# Reading a Nanobody Interface on a MoaD/ThiS Family Protein

A valine in the middle of a β-strand is the residue to look at first on this target. Its side chain offers a greasy surface, and its backbone can pair with a binder's backbone. The target is a MoaD/ThiS family protein from Chloroflexota; proteins of this family are typically small sulfur carriers. The binder is a nanobody.

Target: MNIHLRLHGRLRDKLPAVQKGRVVLVLPEGATAAEVLAAVGLQDEYVLLAINEEHESELSQALQEGDSVEVFLPSAGG

Starting nanobody: QVQLQESGGGLVQPGGSLRLSCSASGSVSPSMPLGWYRQALGKQRELVANITSTGIEIYIDSVKGRFTISRDNAKNMVYLQMNSLKPEDTAVYFCNAIEFSRSLSGPDIQYWGQGTQVTVSS

In silico complex, binder last:
């Protein structure tokens, strides 16, 4: 299962700068957004998710082939 | 704390294949992703692929579909199968392990091997 990950803001520091916060993940079927966060060392961080541009996404949400997952640090309103 | 040893580099024609291997030893933890970075002459070191102990694989776009990463947790080995090689894949390939910081503001610790040369030339 292929997922497009994009890290925003200083979260991009979890990847080399040339990647500009973007990578493709290959996950087992049924994998969740929480497992994506663990893969980049964000499992213990308070972050916001958008899955396919839906900002009310939950960590327990199962991902599907081709999903786009974007990760943000909470803003001043977060 | 973590020692990494690469093997499998070499000279190959475009379209060819190579398989890189890396042995991790020392204080290797299951929470550490293992992977491969590469550095072409005059370029910055870039991620190629990474894999967690639970089997989540990370690839950069330019290698997706051509390269496959795998790991053997019992032996602390990580492998990179490189197919359909192109001249732009020419680089020194480094094995890497990441020890994530417990906090976002703390630095992650990265461990590196010595590198193995991959040359793709017609």
């Amino acid at each position: 299962m292929n997922i497009h990950l994009r890290l925003h803001g200083r979260l991009r520091d979890k990847l080399p700068a040339v990647q500009k916060g973007r990578v493709v993940l290959v996950l087992p079927e049924g994998a969740t957004a929480a497992e994506v966060l663990a893969a980049v060392g964000l499992q213990d961080e308070y972050v916001l998710l958008a899955i396919n541009e839906e900002h009310e996404s939950e960590l327990s949400q199962a991902l599907q082939e081709g999903d786009s997952v974007e990760v943000f640090l909470p803003s001043a309103g977060g | 704390q973590v020692q990494l040893q690469e093997s499998g580099g070499g000279l190959v024609q475009p379209g060819g294949s190579l398989r890189l291997s890396c042995s991790a030893s020392g204080s290797v933890s299951p929470s550490m992703p293992l992977g491969w970075y590469r550095q072409a002459l005059g370029k910055q070191r870039e991620l190629v692929a990474n894999i967690t102990s639970t089997g989540i694989e990370i690839y950069i776009d330019s290698v997706k579909g051509r390269f496959t990463i795998s790991r053997d947790n019992a032996k602390n080995m990580v492998y990179l199968q490189m197919n359909s090689l192109k001249p732009e894949d020419t680089a020194v390939y480094f094995c890497n392990a990441i020890e994530f910081s417990r906090s976002l503001s703390g630095p992650d610790i990265q461990y590196w091997g010595q590198g193995t040369q991959v040359t793709v030339s017609s």

Structures and outcomes alike were computed, judged at the predicted binding interface, and never measured. Numbering is sequential along each chain.

## CDR2 along the strand

The valine is the target's Val26. In the starting model, the binder's CDR2 ran beside its strand: Glu57 paired backbone to backbone with Val26, and Tyr59 did the same with Val24. CDR3 covered a second area, with Phe100 against the target's Val40 and Gly41, Leu104 against Leu11, Glu45 and Leu73, and Asp108 in a salt bridge with Lys14. Each round below tested a change on the working design, meaning the best design so far, which was replaced only by a variant ranked above it.

The first round tried E57H, in CDR2. Glu57 paired with the backbone of the target's Val26 and also laid its side chain against that residue. Judged against the working design, E57H was predicted to confer no real change in binding, and it was not carried forward. His57 kept both contacts, although the binder's Lys64 lost its contacts with the target's Asn2 and Val24. Either side chain can probably cover Val26.

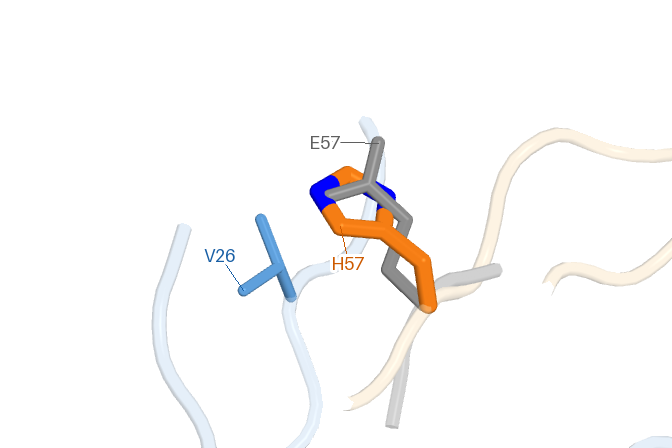
E57H beside the target's Val26, with the old side chain in gray, the new one in orange and the target residue in blue. Each close-up shows one of several predicted models, with close polar atoms joined by dashes; the text goes by what most predictions agree on, which may be fewer bonds.

The next round tested Y59F, two positions along. Tyr59 paired with the backbone of the target's Val24 and rested on Val26. According to the prediction, Y59F made the binder better at holding the target, so Phe59 entered the working design. The contacts do not explain this: Phe59 showed no lasting contact of its own, and Glu57 and Lys64 lost some of theirs.

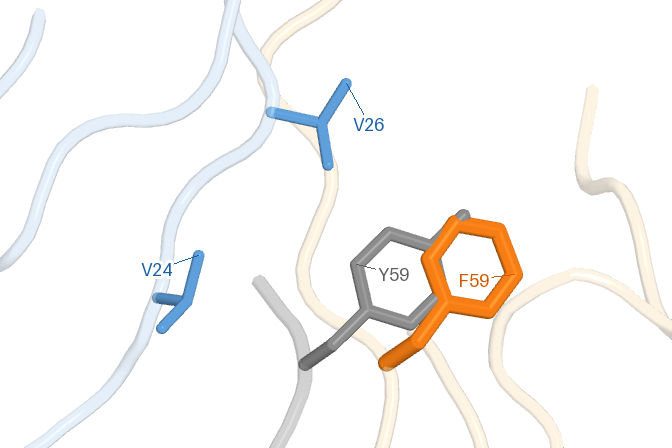
Y59F, with the target's Val24 and Val26.

## Around Ala39 and the neighboring loop

F100H/S101A changed two neighbors in CDR3. Phe100 lay against the target's Ala39, Val40 and Gly41, while Ser101 only grazed Lys14 and Gly41. The model suggested that the pair left affinity lower than before, and the working design stayed as it was. Neither new residue could be placed with confidence. Histidine is more polar than phenylalanine, which may suit this largely nonpolar patch poorly, but the round cannot separate the two substitutions.

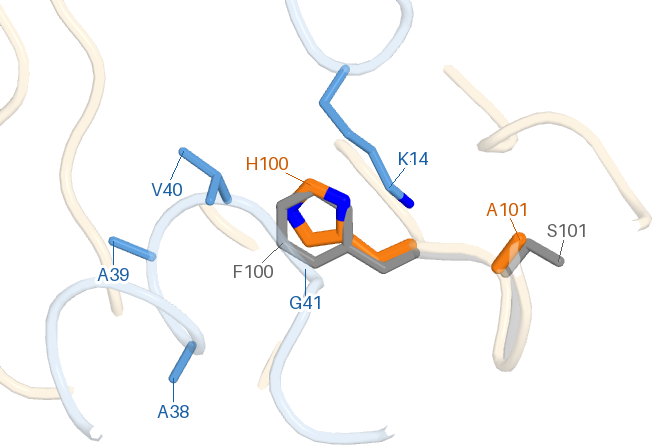
F100H/S101A, with the target's Lys14, Ala38, Ala39, Val40 and Gly41.

I56L came next, in CDR2. Ile56 nestled among the target's Leu25, Leu27, Glu35 and Ala39. I56L yielded a binder that, compared with the working design, was predicted to grip the target far less firmly, and it was set aside. Leu56 had no reliable position in the model. The two side chains are equally large and equally greasy, so the difference probably lies in their shape.

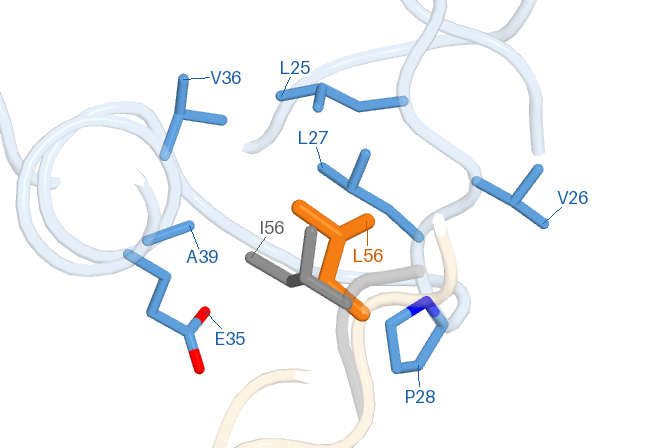
I56L laid onto the earlier design's pose, with the target's Leu25, Val26, Leu27, Pro28, Glu35, Val36 and Ala39.

R102Y moved the test back to CDR3. In the working design, Arg102 formed a salt bridge with the target's Asp44. Judged against that design, R102Y was predicted to confer diminished binding, and Arg102 was kept. The placement of Tyr102 was uncertain. Tyrosine carries no positive charge to offer Asp44, which may account for the loss.

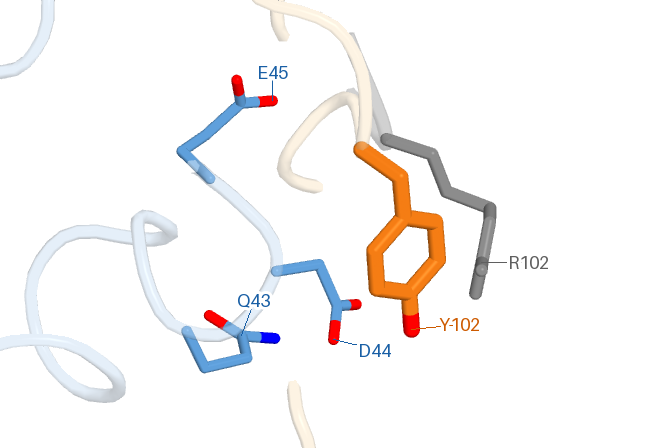
R102Y, with the target's Gln43, Asp44 and Glu45.

T52I/L104S joined a CDR2 substitution to one in CDR3. Thr52 touched the target's Ala39. Leu104 sat against Arg10, Leu11, Glu45 and Leu73, and its backbone hydrogen-bonded to Glu45. According to the prediction, the pair made the binder worse at holding the target, and neither substitution was carried forward. Both new residues were poorly defined in the model. Serine is smaller and more polar than leucine, so it may have covered the greasy residues less well, though Ile52's share is unknown.

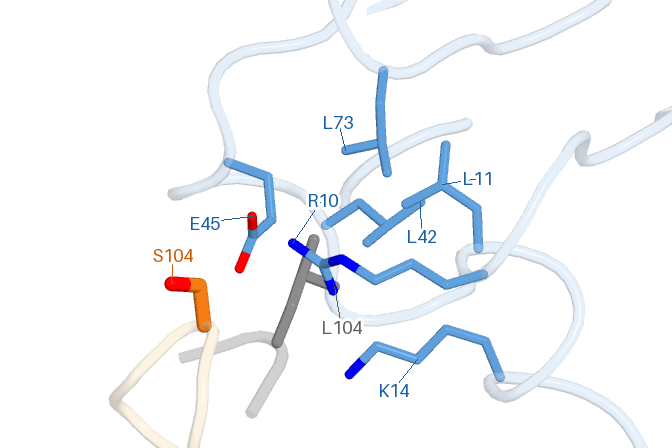
L104S, from the T52I/L104S round, with the target's Arg10, Leu11, Lys14, Leu42, Glu45 and Leu73.

## The start of CDR3 and the strand

I98K changed a residue near the start of CDR3 that had no lasting contact with the target. The model suggested that I98K left affinity higher than before, and Lys98 joined the working design. The new side chain came only loosely near the target's Lys14, and since both are positively charged, attraction between them cannot be the reason. Elsewhere, the binder's Tyr37 now met the target's Pro16, and Phe59 regained its backbone pairing with Val24 and its contact with Val26. How Lys98 might have brought this about is unclear.

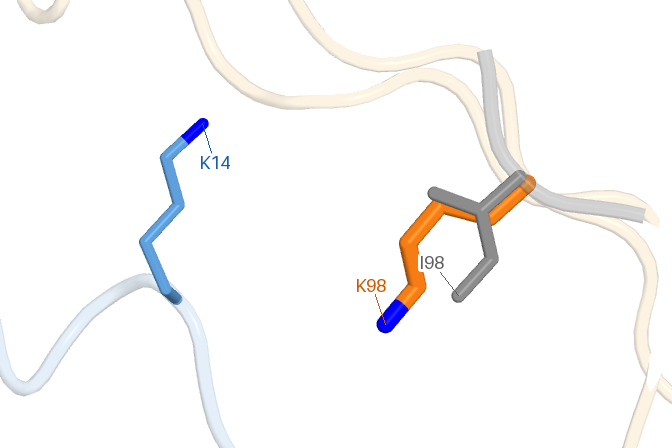
I98K, with the target's Lys14.

F59Y then put the original tyrosine back at position 59. Phe59 was paired with the backbone of the target's Val24 and rested on Val26. F59Y yielded a binder that, compared with the working design, was predicted to grip the target more firmly, so Tyr59 returned. It made the same two contacts, and the binder's Ile58 additionally reached the target's Ala39. The reverse swap had also been favored, before Lys98 was present, so the choice between these two rings seems to depend on the rest of the binder.

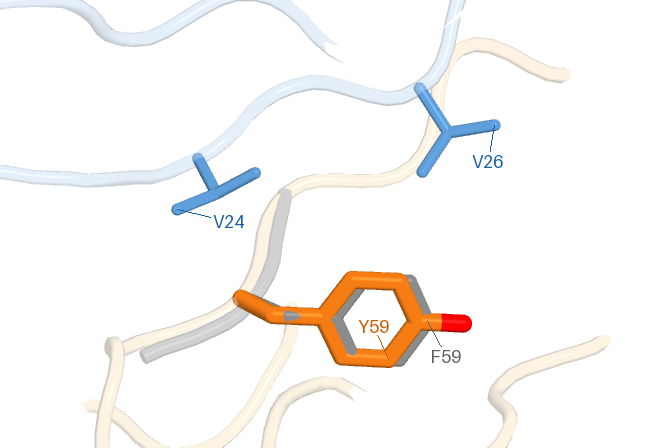
F59Y, with the target's Val24 and Val26.

I58F/Y59H changed adjacent CDR2 residues. Ile58 touched the target's Val23, Leu25 and Ala39; Tyr59 held Val24 and Val26 as before. Judged against the working design, the pair was predicted to confer greatly diminished binding, and it was dropped. Phe58 reached Gln19 and Val23 but no longer Leu25 or Ala39, and His59 made no lasting contact. The binder's Tyr37 and Lys64 lost their target contacts too. This broad loss fits the outcome, but it cannot be assigned to either substitution.

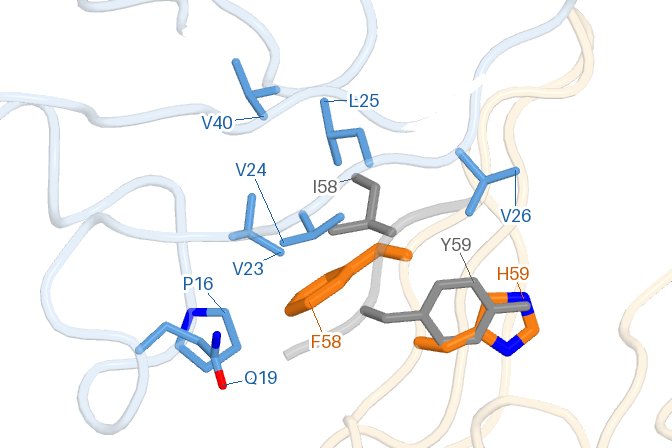
I58F/Y59H, with the target's Pro16, Gln19, Val23, Val24, Leu25, Val26 and Val40.

## Arg10 and Val26

S101A/S105D altered two CDR3 serines at the edge of the interface. Ser101 lightly met the target's Gly41, and Ser105 lightly met Arg10. According to the prediction, the pair made the binder better at holding the target, and both substitutions were kept. Ala101 now brushed Lys14, while Asp105 stayed near Arg10. A negative charge near a positive one could help, but the separate effects were not tested.

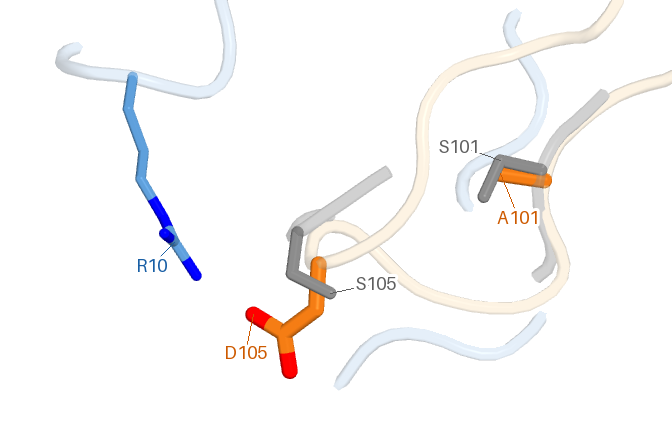
S101A/S105D, with the target's Arg10.

E57G returned to the residue facing Val26. Glu57 still combined backbone pairing with side-chain contact there. The model suggested that E57G left affinity far lower than before, and Glu57 stayed. Gly57 kept the backbone pairing but lost the packing. Glycine has no side chain to cover Val26, which suggests that the pairing alone is not enough.

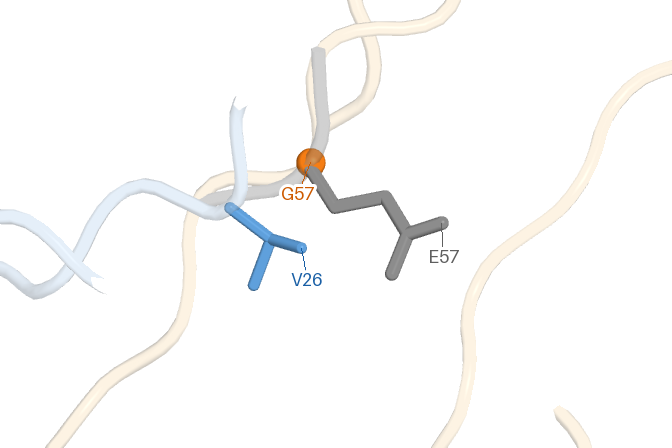
E57G, with the target's Val26.

Y59W tested a larger aromatic ring. Tyr59 was paired with the target's Val24 and lay on Val26. Y59W yielded a binder that, compared with the working design, was predicted to grip the target less firmly, so it was not adopted. Trp59 kept the pairing with Val24 but lost Val26, and the binder's Leu47 lost contact with the target's Gln19. Tryptophan's bulk may be too much for this spot.

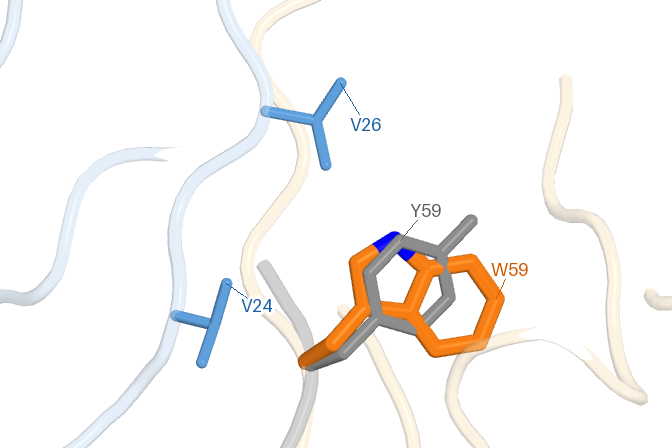
Y59W, with the target's Val24 and Val26.

## The Ala39 to Gly41 patch and its surroundings

F100Y added a hydroxyl group to the ring facing this patch. Phe100 lay across the target's Ala39, Val40 and Gly41. Judged against the working design, F100Y was predicted to confer no real change in binding, and Phe100 remained. Tyr100 kept all three contacts, and its side chain gained a hydrogen bond to the backbone of Ala39. That gain may have been offset by the cost of drawing a polar group out of water.

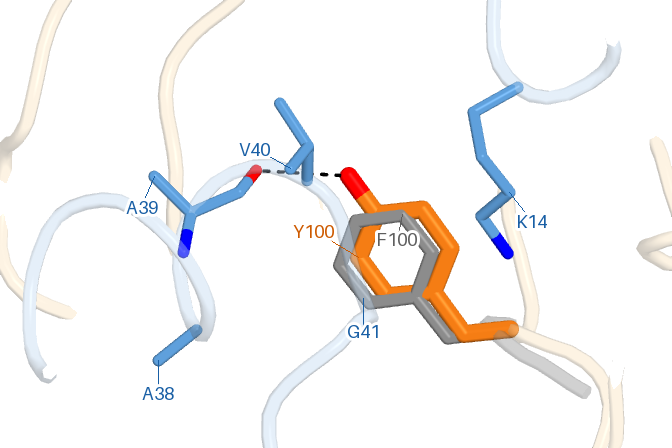
F100Y, with the target's Lys14, Ala38, Ala39, Val40 and Gly41.

Y59V replaced the CDR2 ring with a small, branched side chain. Tyr59 again began with its pairing to Val24 and its contact with Val26. According to the prediction, Y59V made the binder far worse at holding the target, and it was rejected. Val59 kept neither contact, and the binder's Tyr37, Leu47 and Ile58 lost contacts with the target's Pro16, Gln19 and Ala39. Valine is probably too small to replace the ring.

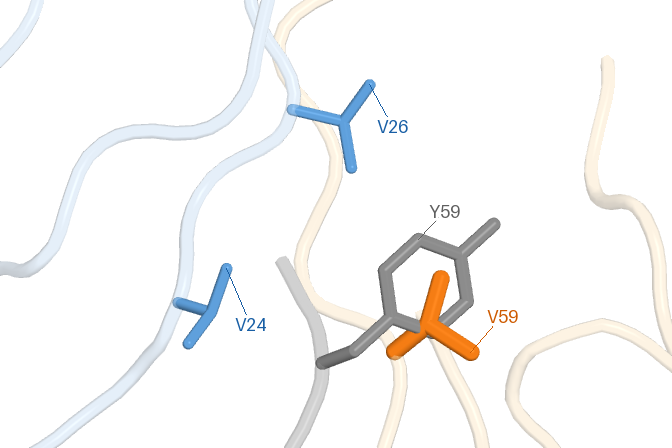
Y59V, with the target's Val24 and Val26.

F100H was then tested on its own. Phe100 still covered Ala39, Val40 and Gly41 on the target. The model suggested that F100H left affinity far lower than before, and Phe100 was retained. His100 could not be placed with confidence. With no partner substitution to blame, the result supports the idea that histidine's polarity suits this patch poorly.

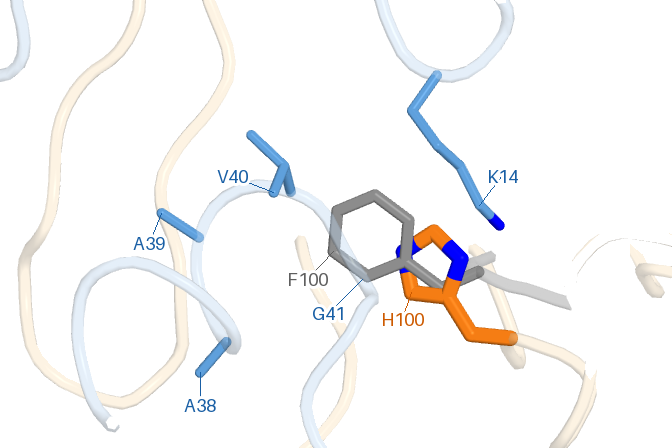
F100H alone, with the target's Lys14, Ala38, Ala39, Val40 and Gly41.

L104R put a long, charged side chain elsewhere in CDR3. Leu104 rested against the target's Leu11, Glu45 and Leu73, and its backbone hydrogen-bonded to Glu45. L104R yielded a binder that, compared with the working design, was predicted to grip the target less firmly, and Leu104 was kept. Arg104 made no lasting contact, and the binder's Ile58 lost the target's Leu25. A charged side chain is a poor match for Leu11 and Leu73, even with the acidic Glu45 nearby.

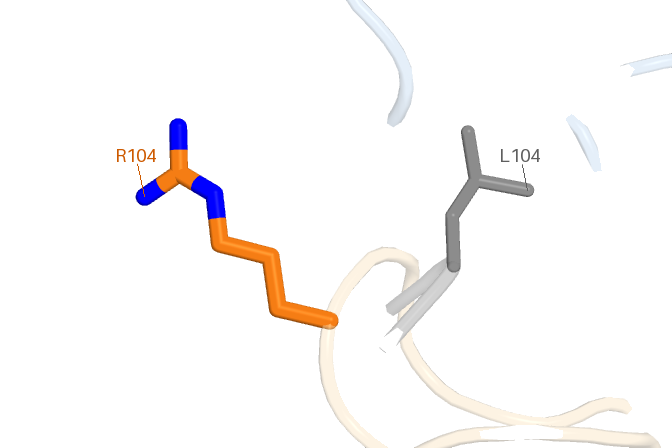
L104R, with the old binder laid onto the new pose and no target residue close enough to be drawn.

## Val26, the outlying loop positions and Glu45

E57P/K98R combined CDR2 and CDR3 substitutions. Glu57 had its usual double contact with the target's Val26, and Lys98 lay loosely near Lys14. Judged against the working design, the pair was predicted to confer greatly diminished binding, and both original residues stayed. Neither replacement had a dependable position. Proline's rigid ring often disturbs strand pairing, which may have contributed, but K98R was never tested alone.

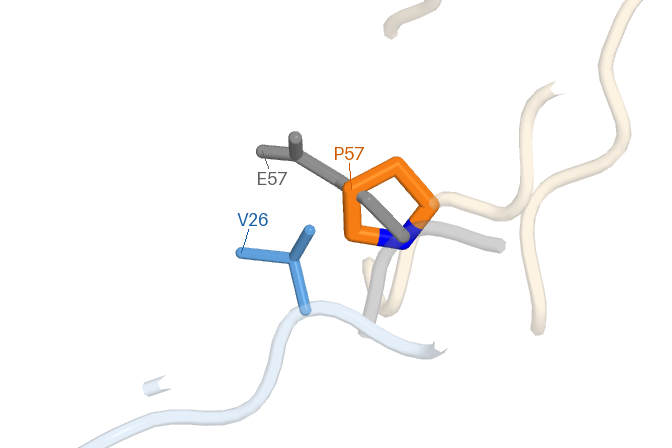
E57P, from the E57P/K98R round, with the target's Val26.

P33V/G106Y changed one residue in CDR1 and one in CDR3, neither in lasting contact with the target. According to the prediction, the pair made the binder better at holding the target, and both substitutions were carried forward. Val33 and Tyr106 also made no lasting contact, and the binder's Ile58 even lost the target's Leu25. The contacts therefore do not explain the gain. An indirect effect on the binder's loops is possible.

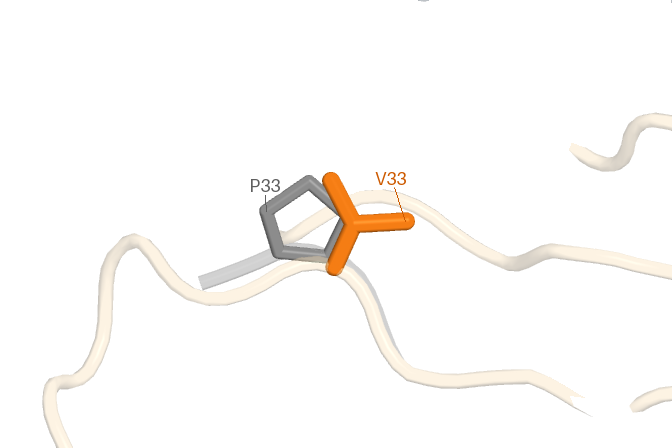
P33V, from the P33V/G106Y round, with no target residue close enough to be drawn.

S103R placed a positive charge in CDR3, where Ser103 just reached the target's Glu45. The model suggested that S103R left affinity about where it was, and Ser103 remained. Arg103 came no closer than a light touch on Glu45, although the binder's Leu104 gained contact with the target's Arg10. Opposite charges were near each other, but no salt bridge appeared, which may be why little changed.

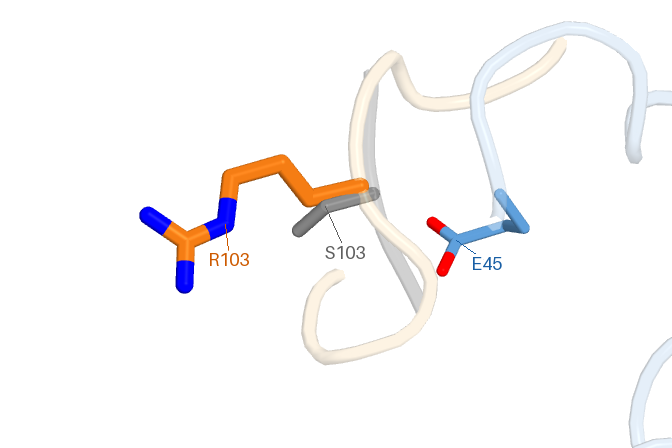
S103R, with the target's Glu45.

The overall best was therefore the design that carried P33V, I98K, S101A, S105D and G106Y, predicted to bind far better than the starting nanobody. In its final model, Asp105 formed a salt bridge with the target's Arg10.

Final design: QVQLQESGGGLVQPGGSLRLSCSASGSVSPSMVLGWYRQALGKQRELVANITSTGIEIYIDSVKGRFTISRDNAKNMVYLQMNSLKPEDTAVYFCNAKEFARSLDYPDIQYWGQGTQVTVSS

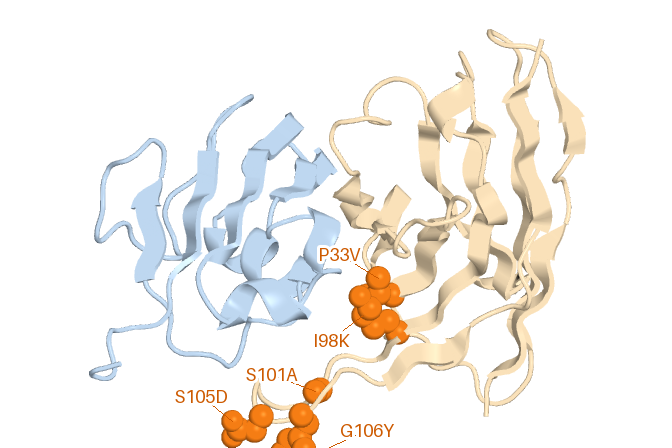
The whole final complex, with the target in pale blue, the binder in pale orange and the side chains that differ from the start as orange spheres.

## What this target wants from a binder

The predictions favor a CDR2 that pairs with the target's strand and also covers it. Position 57 needs a side chain that lies on Val26: glutamate and histidine served about equally, glycine failed, and proline fared badly in a combined change. Position 59 favors a tyrosine or phenylalanine ring, with the better of the two depending on context. Tryptophan and valine both did worse there, and histidine was tried only alongside I58F. At position 56, isoleucine was strongly preferred to leucine.

In CDR3, position 100 calls for a mostly nonpolar aromatic ring against Ala39, Val40 and Gly41. Phenylalanine and tyrosine were equivalent, while histidine was poor. Position 104 favors leucine beside Leu11 and Leu73; arginine was worse, and serine was worse in a pair. Arginine was preferred to tyrosine at position 102, though its salt bridge with Asp44 is absent from the final model's main contacts.

Acidic side chains look well suited to the target's Arg10 and Lys14. Asp105 was gained together with S101A, so its own share is unproven, and Asp108, which faces Lys14, was never varied. Lysine at position 98 was favored over isoleucine, and the Val33 and Tyr106 pair also helped, both without a clear explanation from contacts. The predictions advise against leaving Val26 uncovered, putting polar or charged side chains on the greasy patches, or assuming that a similar side chain will fit equally well.